Stepwise substitution in a minibinder against a hemerythrin domain

The target is the hemerythrin HHE cation binding region from Bacillaceae.

Target sequence: MEFSPCSIIGDGEVELCPPLQRLKEEHGPLNEKKYALFVAAQKIYNGEEENVLEALVRLRENVQQFLQELDPHSRREEDVLFPMMVRYIGRESGPIAVMEYEHHEAKENISTFLKKTETIDIHEARELASYVMNAYMILTDHFTKEECVLFPMAEKLLSSEEKEELAKKINEIEG

Starting binder sequence: SYRRRFMRRVREKLYKLLGGDEPIVKNARLTAKAILKKDPNADALVYRALWFFRHSFADFPKLVERIKGIREELKKEAKQ

Predicted complex (target, then binder):
Amino acid sequence: MEFSPCSIIGDGEVELCPPLQRLKEEHGPLNEKKYALFVAAQKIYNGEEENVLEALVRLRENVQQFLQELDPHSRREEDVLFPMMVRYIGRESGPIAVMEYEHHEAKENISTFLKKTETIDIHEARELASYVMNAYMILTDHFTKEECVLFPMAEKLLSSEEKEELAKKINEIEG
Amino acid sequence: SYRRRFMRRVREKLYKLLGGDEPIVKNARLTAKAILKKDPNADALVYRALWFFRHSFADFPKLVERIKGIREELKKEAKQ
């Protein structure tokens, strides 16, 4: 069942300018891929794979491809959007601090998985799968907070000139 | 209405936060003030921000009182 988690808290929706709408739309393909990663990892975690080594090899390849798509999206936020927001709401605590922490934690889980699967020990399969499942949970909550809160906040806080700068700079980041 | 009852529940959870000079409380106040300064009628967005980021705030109830205080300050500024 598809619920908009935003509607649970009421009617705080705003229409997004083109660069913010673009960042939100980038979540679509990322959401599809990360859910597929979660399903595959969960099967490994639950002991439901007959060939665990083959499943981990496939999972590793798919995580690598996901990271290549995630990385430019996160850089558009980390290098452009978040610094613009800091001027209004700070960095040391609150929404931007949480956003940056979640980027770090999600990427840390992904990098740990990729490092530990350079040479796969199938006896660690459950632990290995858990890194991918952790990244999924972090990113799912993270994207929800961006769509429900951070992007609407950016729409209201950023000036017309800052929105033009956002569009230009996120467009310069390849991927 | 559902929206009004939901916002009341958010306010009640907001009363769980401590006030004061803690960085988390100060940032929550800063965030609420920034949004309301740009759009005084953006109550829903403020509550949504506080709710979704609540685990990074120390005391939700005192935060609610500070948000009310920010609205009163903005109203006084508009009269001046």

Every structure described here, and every gain, loss or lack of change in binding, is a computational estimate rather than a measurement.

The first step changes binder isoleucine 35 to tryptophan and phenylalanine 53 to leucine. Ile35 rests against target Met153, and Phe53 against target Pro95, Val98, Met99, Lys145 and Val149. Predicted binding is much weaker, so the starting design remains the parent sequence. The variant cannot be placed reliably on the target. Tryptophan may be too bulky for the space beside Met153, though either substitution could contribute.

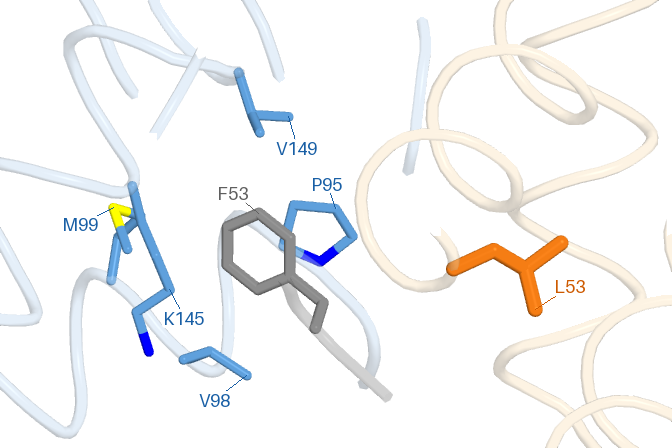
Phenylalanine 53 to leucine, overlaid on the earlier pose, with the old side chain gray, the new one orange, and target residues including Pro95, Val98 and Met99 blue. In every panel, a dashed line is a polar contact in that particular model; the text counts only contacts that most of the models share.

The second step changes threonine 31 to arginine and arginine 48 to valine. Thr31 touches target Ile89, while Arg48 hydrogen-bonds to the target backbone at Cys6, Gly10 and Cys148. The pair is computed to be unfavorable and is discarded. No dependable pose emerges, but a valine side chain cannot donate hydrogen bonds, which may account for some of the loss.

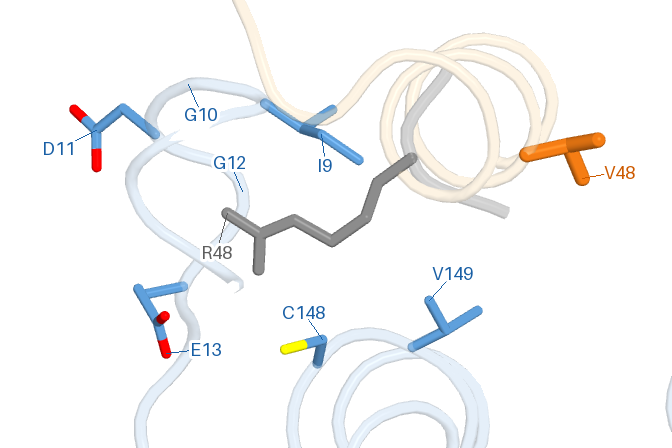
Arginine 48 to valine, overlaid on the earlier pose near target Ile9, Gly10 and Cys148.

The third step changes isoleucine 24, which grazes target Ser93, to asparagine, and the hydrogen-bonding arginine 48 to threonine. This is predicted to weaken binding, and the parent sequence stands. The pose is again uncertain. Both short replacements for Arg48 accompany losses, suggesting that its reach matters, although neither is tested alone.

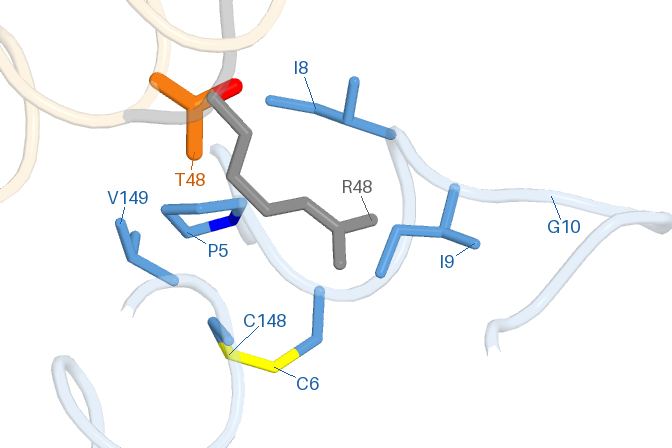
Arginine 48 to threonine, near target Cys6, Gly10 and Cys148.

The fourth step changes valine 10 to phenylalanine and leucine 17 to arginine, both in the binder's first helix. Neither original residue touches the target consistently. Predicted binding is much stronger, and the variant becomes the parent sequence. Phe10 now lies against target Tyr101, Glu102, Glu105 and Ile138, and Arg17 also meets Tyr101. The binder shifts, bringing its Tyr2 against target Tyr45 and Met133 and into a hydrogen bond with Asn134. Some contacts disappear, including the bond from Arg48 to target Cys6. Broader engagement of the first helix probably outweighs these losses, but neither substitution can be credited separately.

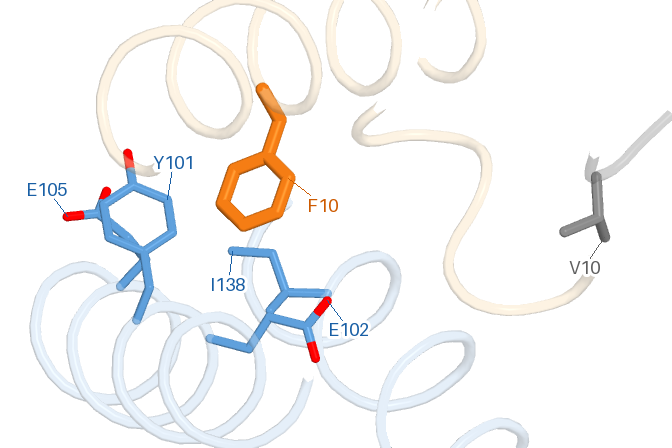
Valine 10 to phenylalanine, with the old binder overlaid on the new pose beside target Tyr101, Glu102, Glu105 and Ile138.

The fifth step, in the third helix, changes alanine 44 to aspartate and alanine 49 to leucine. Ala44 has no regular partner, and Ala49 only brushes target Val149. Predicted binding is essentially unchanged, and neither substitution is kept. Leu49 remains a marginal contact, while Asp44 sits near the like charge of target Asp11. New contacts from binder Arg48 and Trp51 to target Ile9 may offset that repulsion.

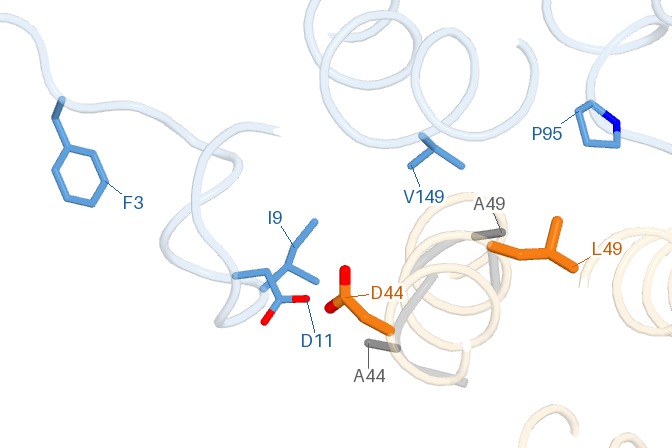
Alanine 44 to aspartate and alanine 49 to leucine, near target Asp11, Pro95 and Val149.

The sixth step changes arginine 17, which leans on target Tyr101, to methionine, and isoleucine 67, outside the interface in the fourth helix, to valine. The computed effect is neutral, leaving the parent sequence in place. Met17 keeps the Tyr101 contact and adds target Ala97, so a positive charge appears unnecessary here.

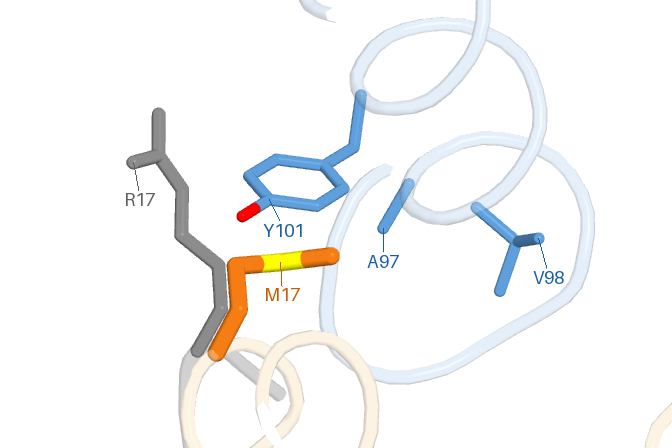
Arginine 17 to methionine, beside target Ala97, Val98 and Tyr101.

The seventh step changes leucine 18 to methionine and alanine 42 to methionine. Leu18 touches target Ser93 and Val98 and makes a backbone hydrogen bond to Ser93. Ala42, in a loop, just reaches target Lys156. Predicted binding is weaker, and the pair is dropped. Met18 retains those contacts and adds target Ala97. Met42 settles against Lys156, but binder Asp39 loses its salt bridge to that lysine, possibly a poor exchange.

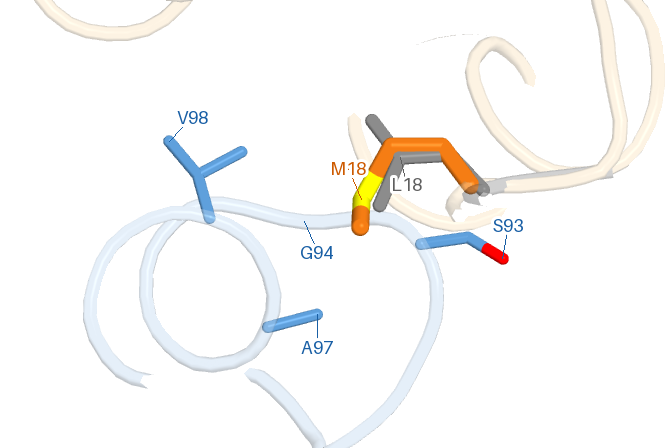
Leucine 18 to methionine, beside target Ser93, Ala97 and Val98.

The eighth step changes alanine 42 to isoleucine and leucine 45 to tyrosine. Ala42 lies at the edge of target Lys156, while Leu45 nestles among target Pro152, Met153 and Lys156. The combination is computed to be unfavorable and is not retained. Ile42 makes no lasting contact, and the new tyrosine touches only Met153. Its rigid ring may fit this patch less well than leucine does.

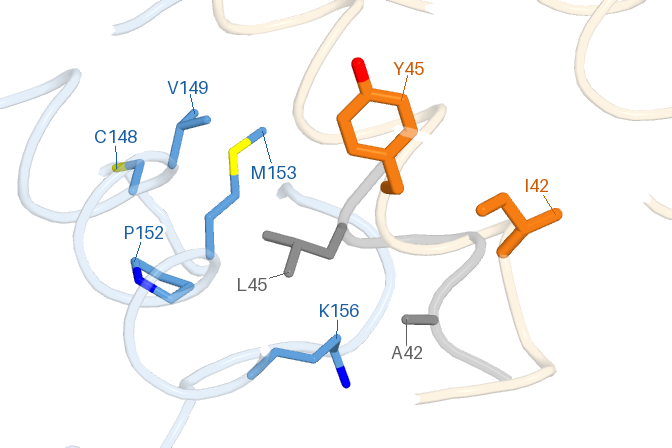
Leucine 45 to tyrosine and alanine 42 to isoleucine, near target Pro152, Met153 and Lys156.

The ninth step changes phenylalanine 10 to isoleucine and isoleucine 24 to proline. Phe10 spans target Tyr101, Glu102, Glu105 and Ile138, whereas Ile24 skims target Ser93. Predicted binding hardly moves, and the parent sequence is kept. Ile10 contacts only Ile138, and Pro24 stays peripheral. The aromatic ring therefore seems dispensable, perhaps because another sizable hydrophobic group against Ile138 is enough.

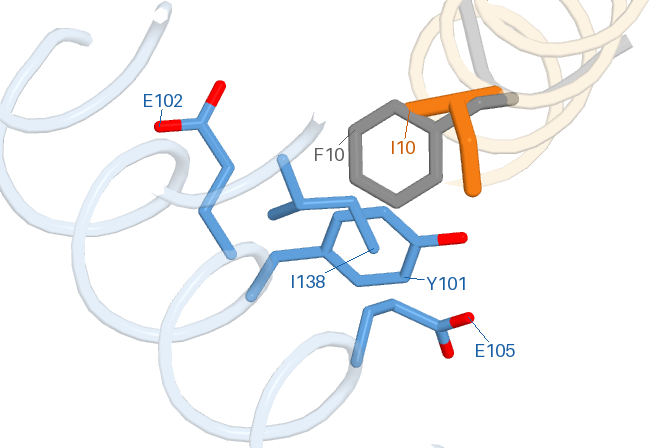
Phenylalanine 10 to isoleucine, with target Tyr101, Glu102, Glu105 and Ile138.

The tenth step changes leucine 18 to alanine and glutamate 72 to leucine. Leu18 contacts target Ser93 and Val98, while Glu72, in the fourth helix, has no stable target partner. The pair is predicted to strengthen binding, and both substitutions enter the parent sequence. Ala18 gives up Val98 but keeps its packing and backbone hydrogen bond with Ser93. Elsewhere, binder Arg11 gains a salt bridge to target Asp141, binder Met7 touches the same aspartate, and binder Lys13 reaches target Tyr101. A smaller residue may let the first helix settle more closely, although Leu72 could contribute indirectly.

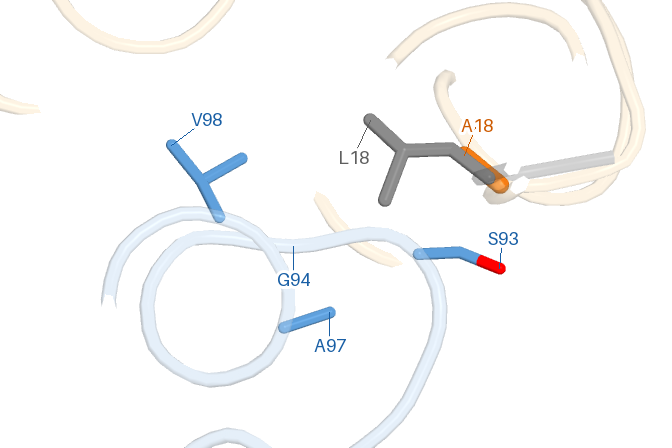
Leucine 18 to alanine, near target Ser93, Gly94 and Val98.

The eleventh step changes isoleucine 35 to lysine and leucine 45 to proline. Both original residues touch target Met153, and Leu45 also meets target Pro152 and Lys156. The result is computed to be strongly unfavorable and is set aside. The binder adopts a different pose in which neither new residue holds a contact. Lysine brings charge to a nonpolar patch and proline can distort the third helix, so either could be responsible.

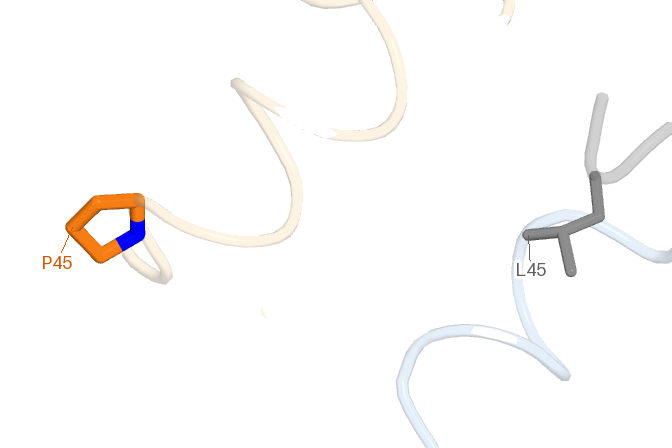
Leucine 45 to proline, with the old binder overlaid on the new pose and no target residue near enough to draw.

The twelfth step changes arginine 17 to alanine and phenylalanine 53 to leucine. Arg17 touches target Tyr101, and in the current pose Phe53 lies over target Gly94 and Pro95. Predicted binding is about the same, so the parent sequence stays. Both smaller residues keep these partners, although the salt bridge from Arg11 to target Asp141 disappears. This tolerance of Leu53 casts suspicion on Trp35 in the first step, with the caveat that the pose has since shifted.

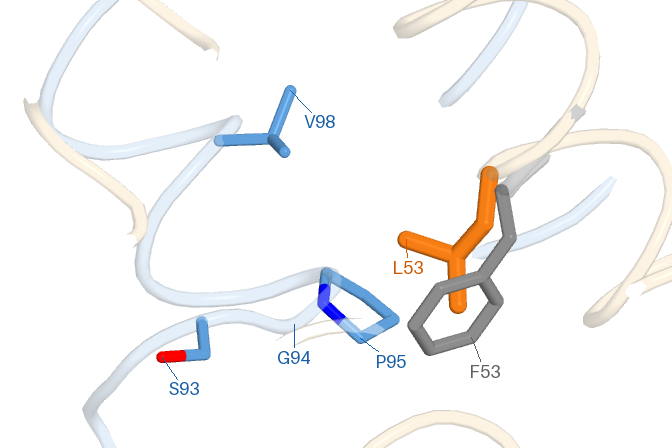
Phenylalanine 53 to leucine, beside target Gly94 and Pro95.

The thirteenth step changes tyrosine 2 to threonine and alanine 42 to serine. Tyr2 contacts target Tyr45, Met133 and Met137 and hydrogen-bonds to Asn134, while Ala42 brushes target Lys156. No appreciable change in binding is predicted, and the variant is not adopted. Thr2 only grazes Tyr45, and Ser42 behaves much like alanine. Compensation may come from binder Arg3 meeting target Met133 and binder Lys13 forming a salt bridge with target Glu105.

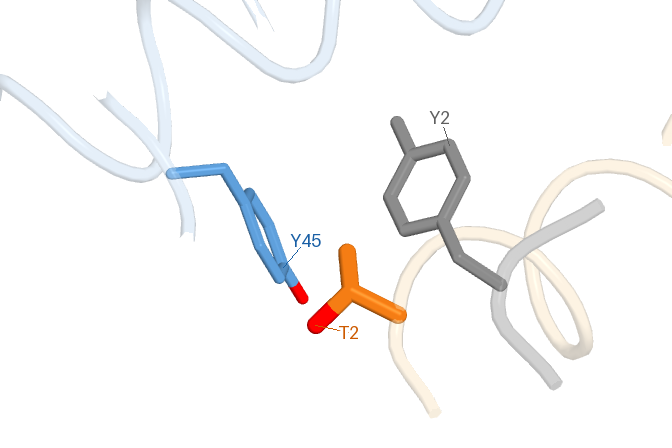
Tyrosine 2 to threonine near target Tyr45, with the old binder overlaid on the new pose.

The fourteenth step changes tyrosine 2 to isoleucine and phenylalanine 53 to tyrosine. Tyr2 occupies the patch around target Met133, and Phe53 covers target Gly94 and Pro95. Predicted binding is far weaker, and both substitutions are rejected. Ile2 retains only target Tyr45, Tyr53 keeps the same neighbors, and binder Arg48 loses its hydrogen bond to the backbone of target Gly12. Because Tyr2 proves replaceable in the preceding step, a poorly accommodated hydroxyl at position 53 is a plausible cause, but the contacts do not explain the size of the loss.

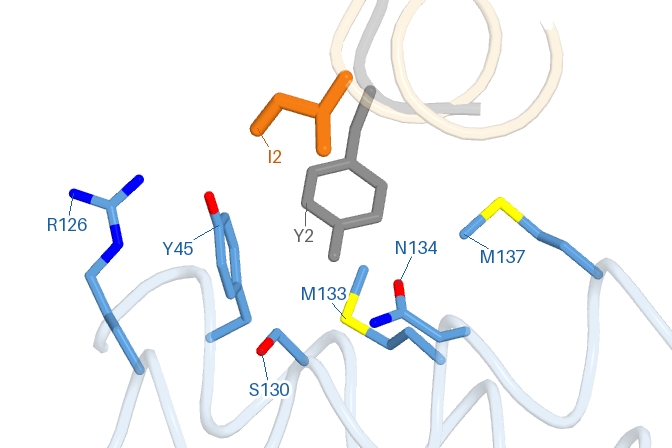
Tyrosine 2 to isoleucine, with target Tyr45, Met133, Asn134 and Met137.

The fifteenth step changes leucine 14 to glutamate and leucine 30 to lysine. Leu14 touches target Val98 and Tyr101, and Leu30 touches target Ile89. The pair is computed to be roughly neutral and is not carried forward. Glu14 keeps Tyr101 but loses Val98 and approaches the like charge of target Glu102, while Lys30 still meets Ile89. These sites may be exposed enough for the carbon chains to pack while the charged ends remain in water.

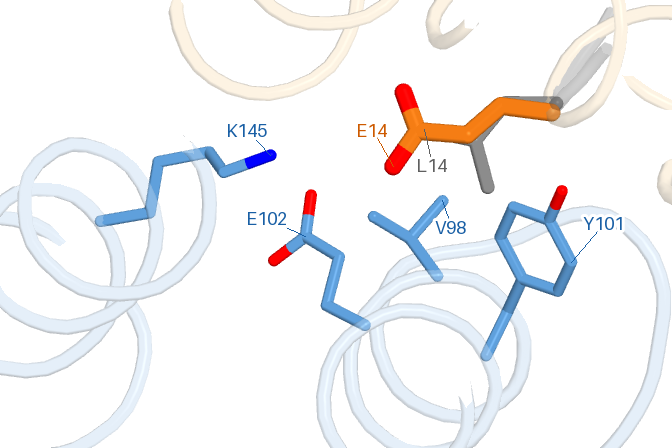
Leucine 14 to glutamate, near target Val98, Tyr101 and Glu102.

The sixteenth step changes threonine 31 to methionine and phenylalanine 52 to tryptophan. Thr31 touches target Ile89, and Phe52 sits among target Pro95, Val98, Met99, Lys145 and Val149. The substitutions are predicted to weaken binding and are not kept. Met31 extends to target Pro95 and Met153, but Trp52 leaves Pro95, Val98 and Met99 while gaining target Thr144. Binder Lys38 also loses contact with target Tyr88 and Lys156. The added bulk may disturb a region that is already well filled.

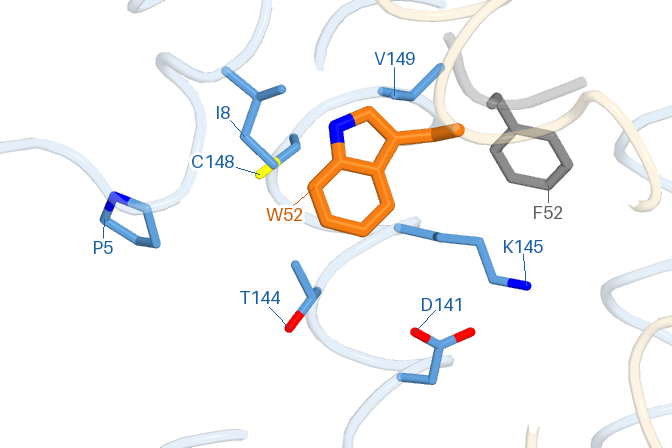
Phenylalanine 52 to tryptophan, near target Thr144, Lys145 and Val149.

The best design overall is the parent sequence established in the tenth step. It carries valine 10 to phenylalanine, leucine 17 to arginine, leucine 18 to alanine and glutamate 72 to leucine. Its interface is modelled with confidence, and its predicted binding is much stronger than that of the starting design.

Final binder sequence: SYRRRFMRRFREKLYKRAGGDEPIVKNARLTAKAILKKDPNADALVYRALWFFRHSFADFPKLVERIKGIRLELKKEAKQ

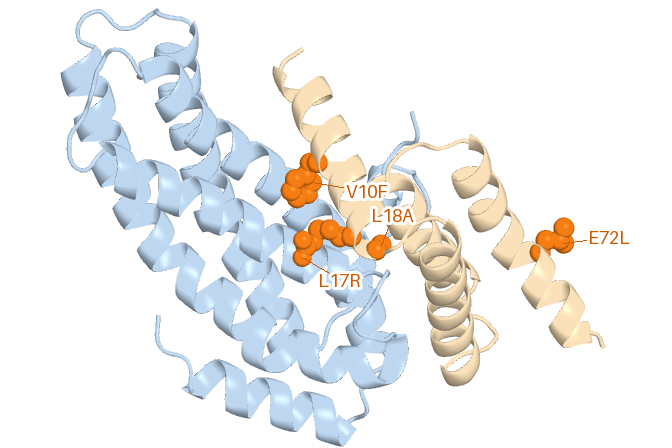
The final complex, with the target pale blue, the binder pale orange and the side chains that differ from the start as orange spheres.

For this target, the predictions favor a binder whose first helix lies along the surface formed by target Tyr101, Met137, Ile138 and Asp141. That arrangement goes with phenylalanine or isoleucine at binder position 10 and a small residue at 18, while positions 2, 14 and 17 accept some quite different side chains. The favored designs also keep aliphatic Ile35 and Leu45 against target Met153, Phe52 in the largely nonpolar patch between target Pro95 and Val149, and phenylalanine or leucine at 53. Their polar anchors include the long Arg48, which reaches the target backbone, and acidic Asp39, which pairs with target Lys156.

The predictions disfavor variants that shorten binder Arg48, put tryptophan or lysine at 35, put tyrosine or proline at 45, or introduce bulky residues at 31 or 42. Tryptophan at 52 and tyrosine at 53 also accompany weaker predicted binding. Since every substitution is made alongside another, each of these preferences remains an inference.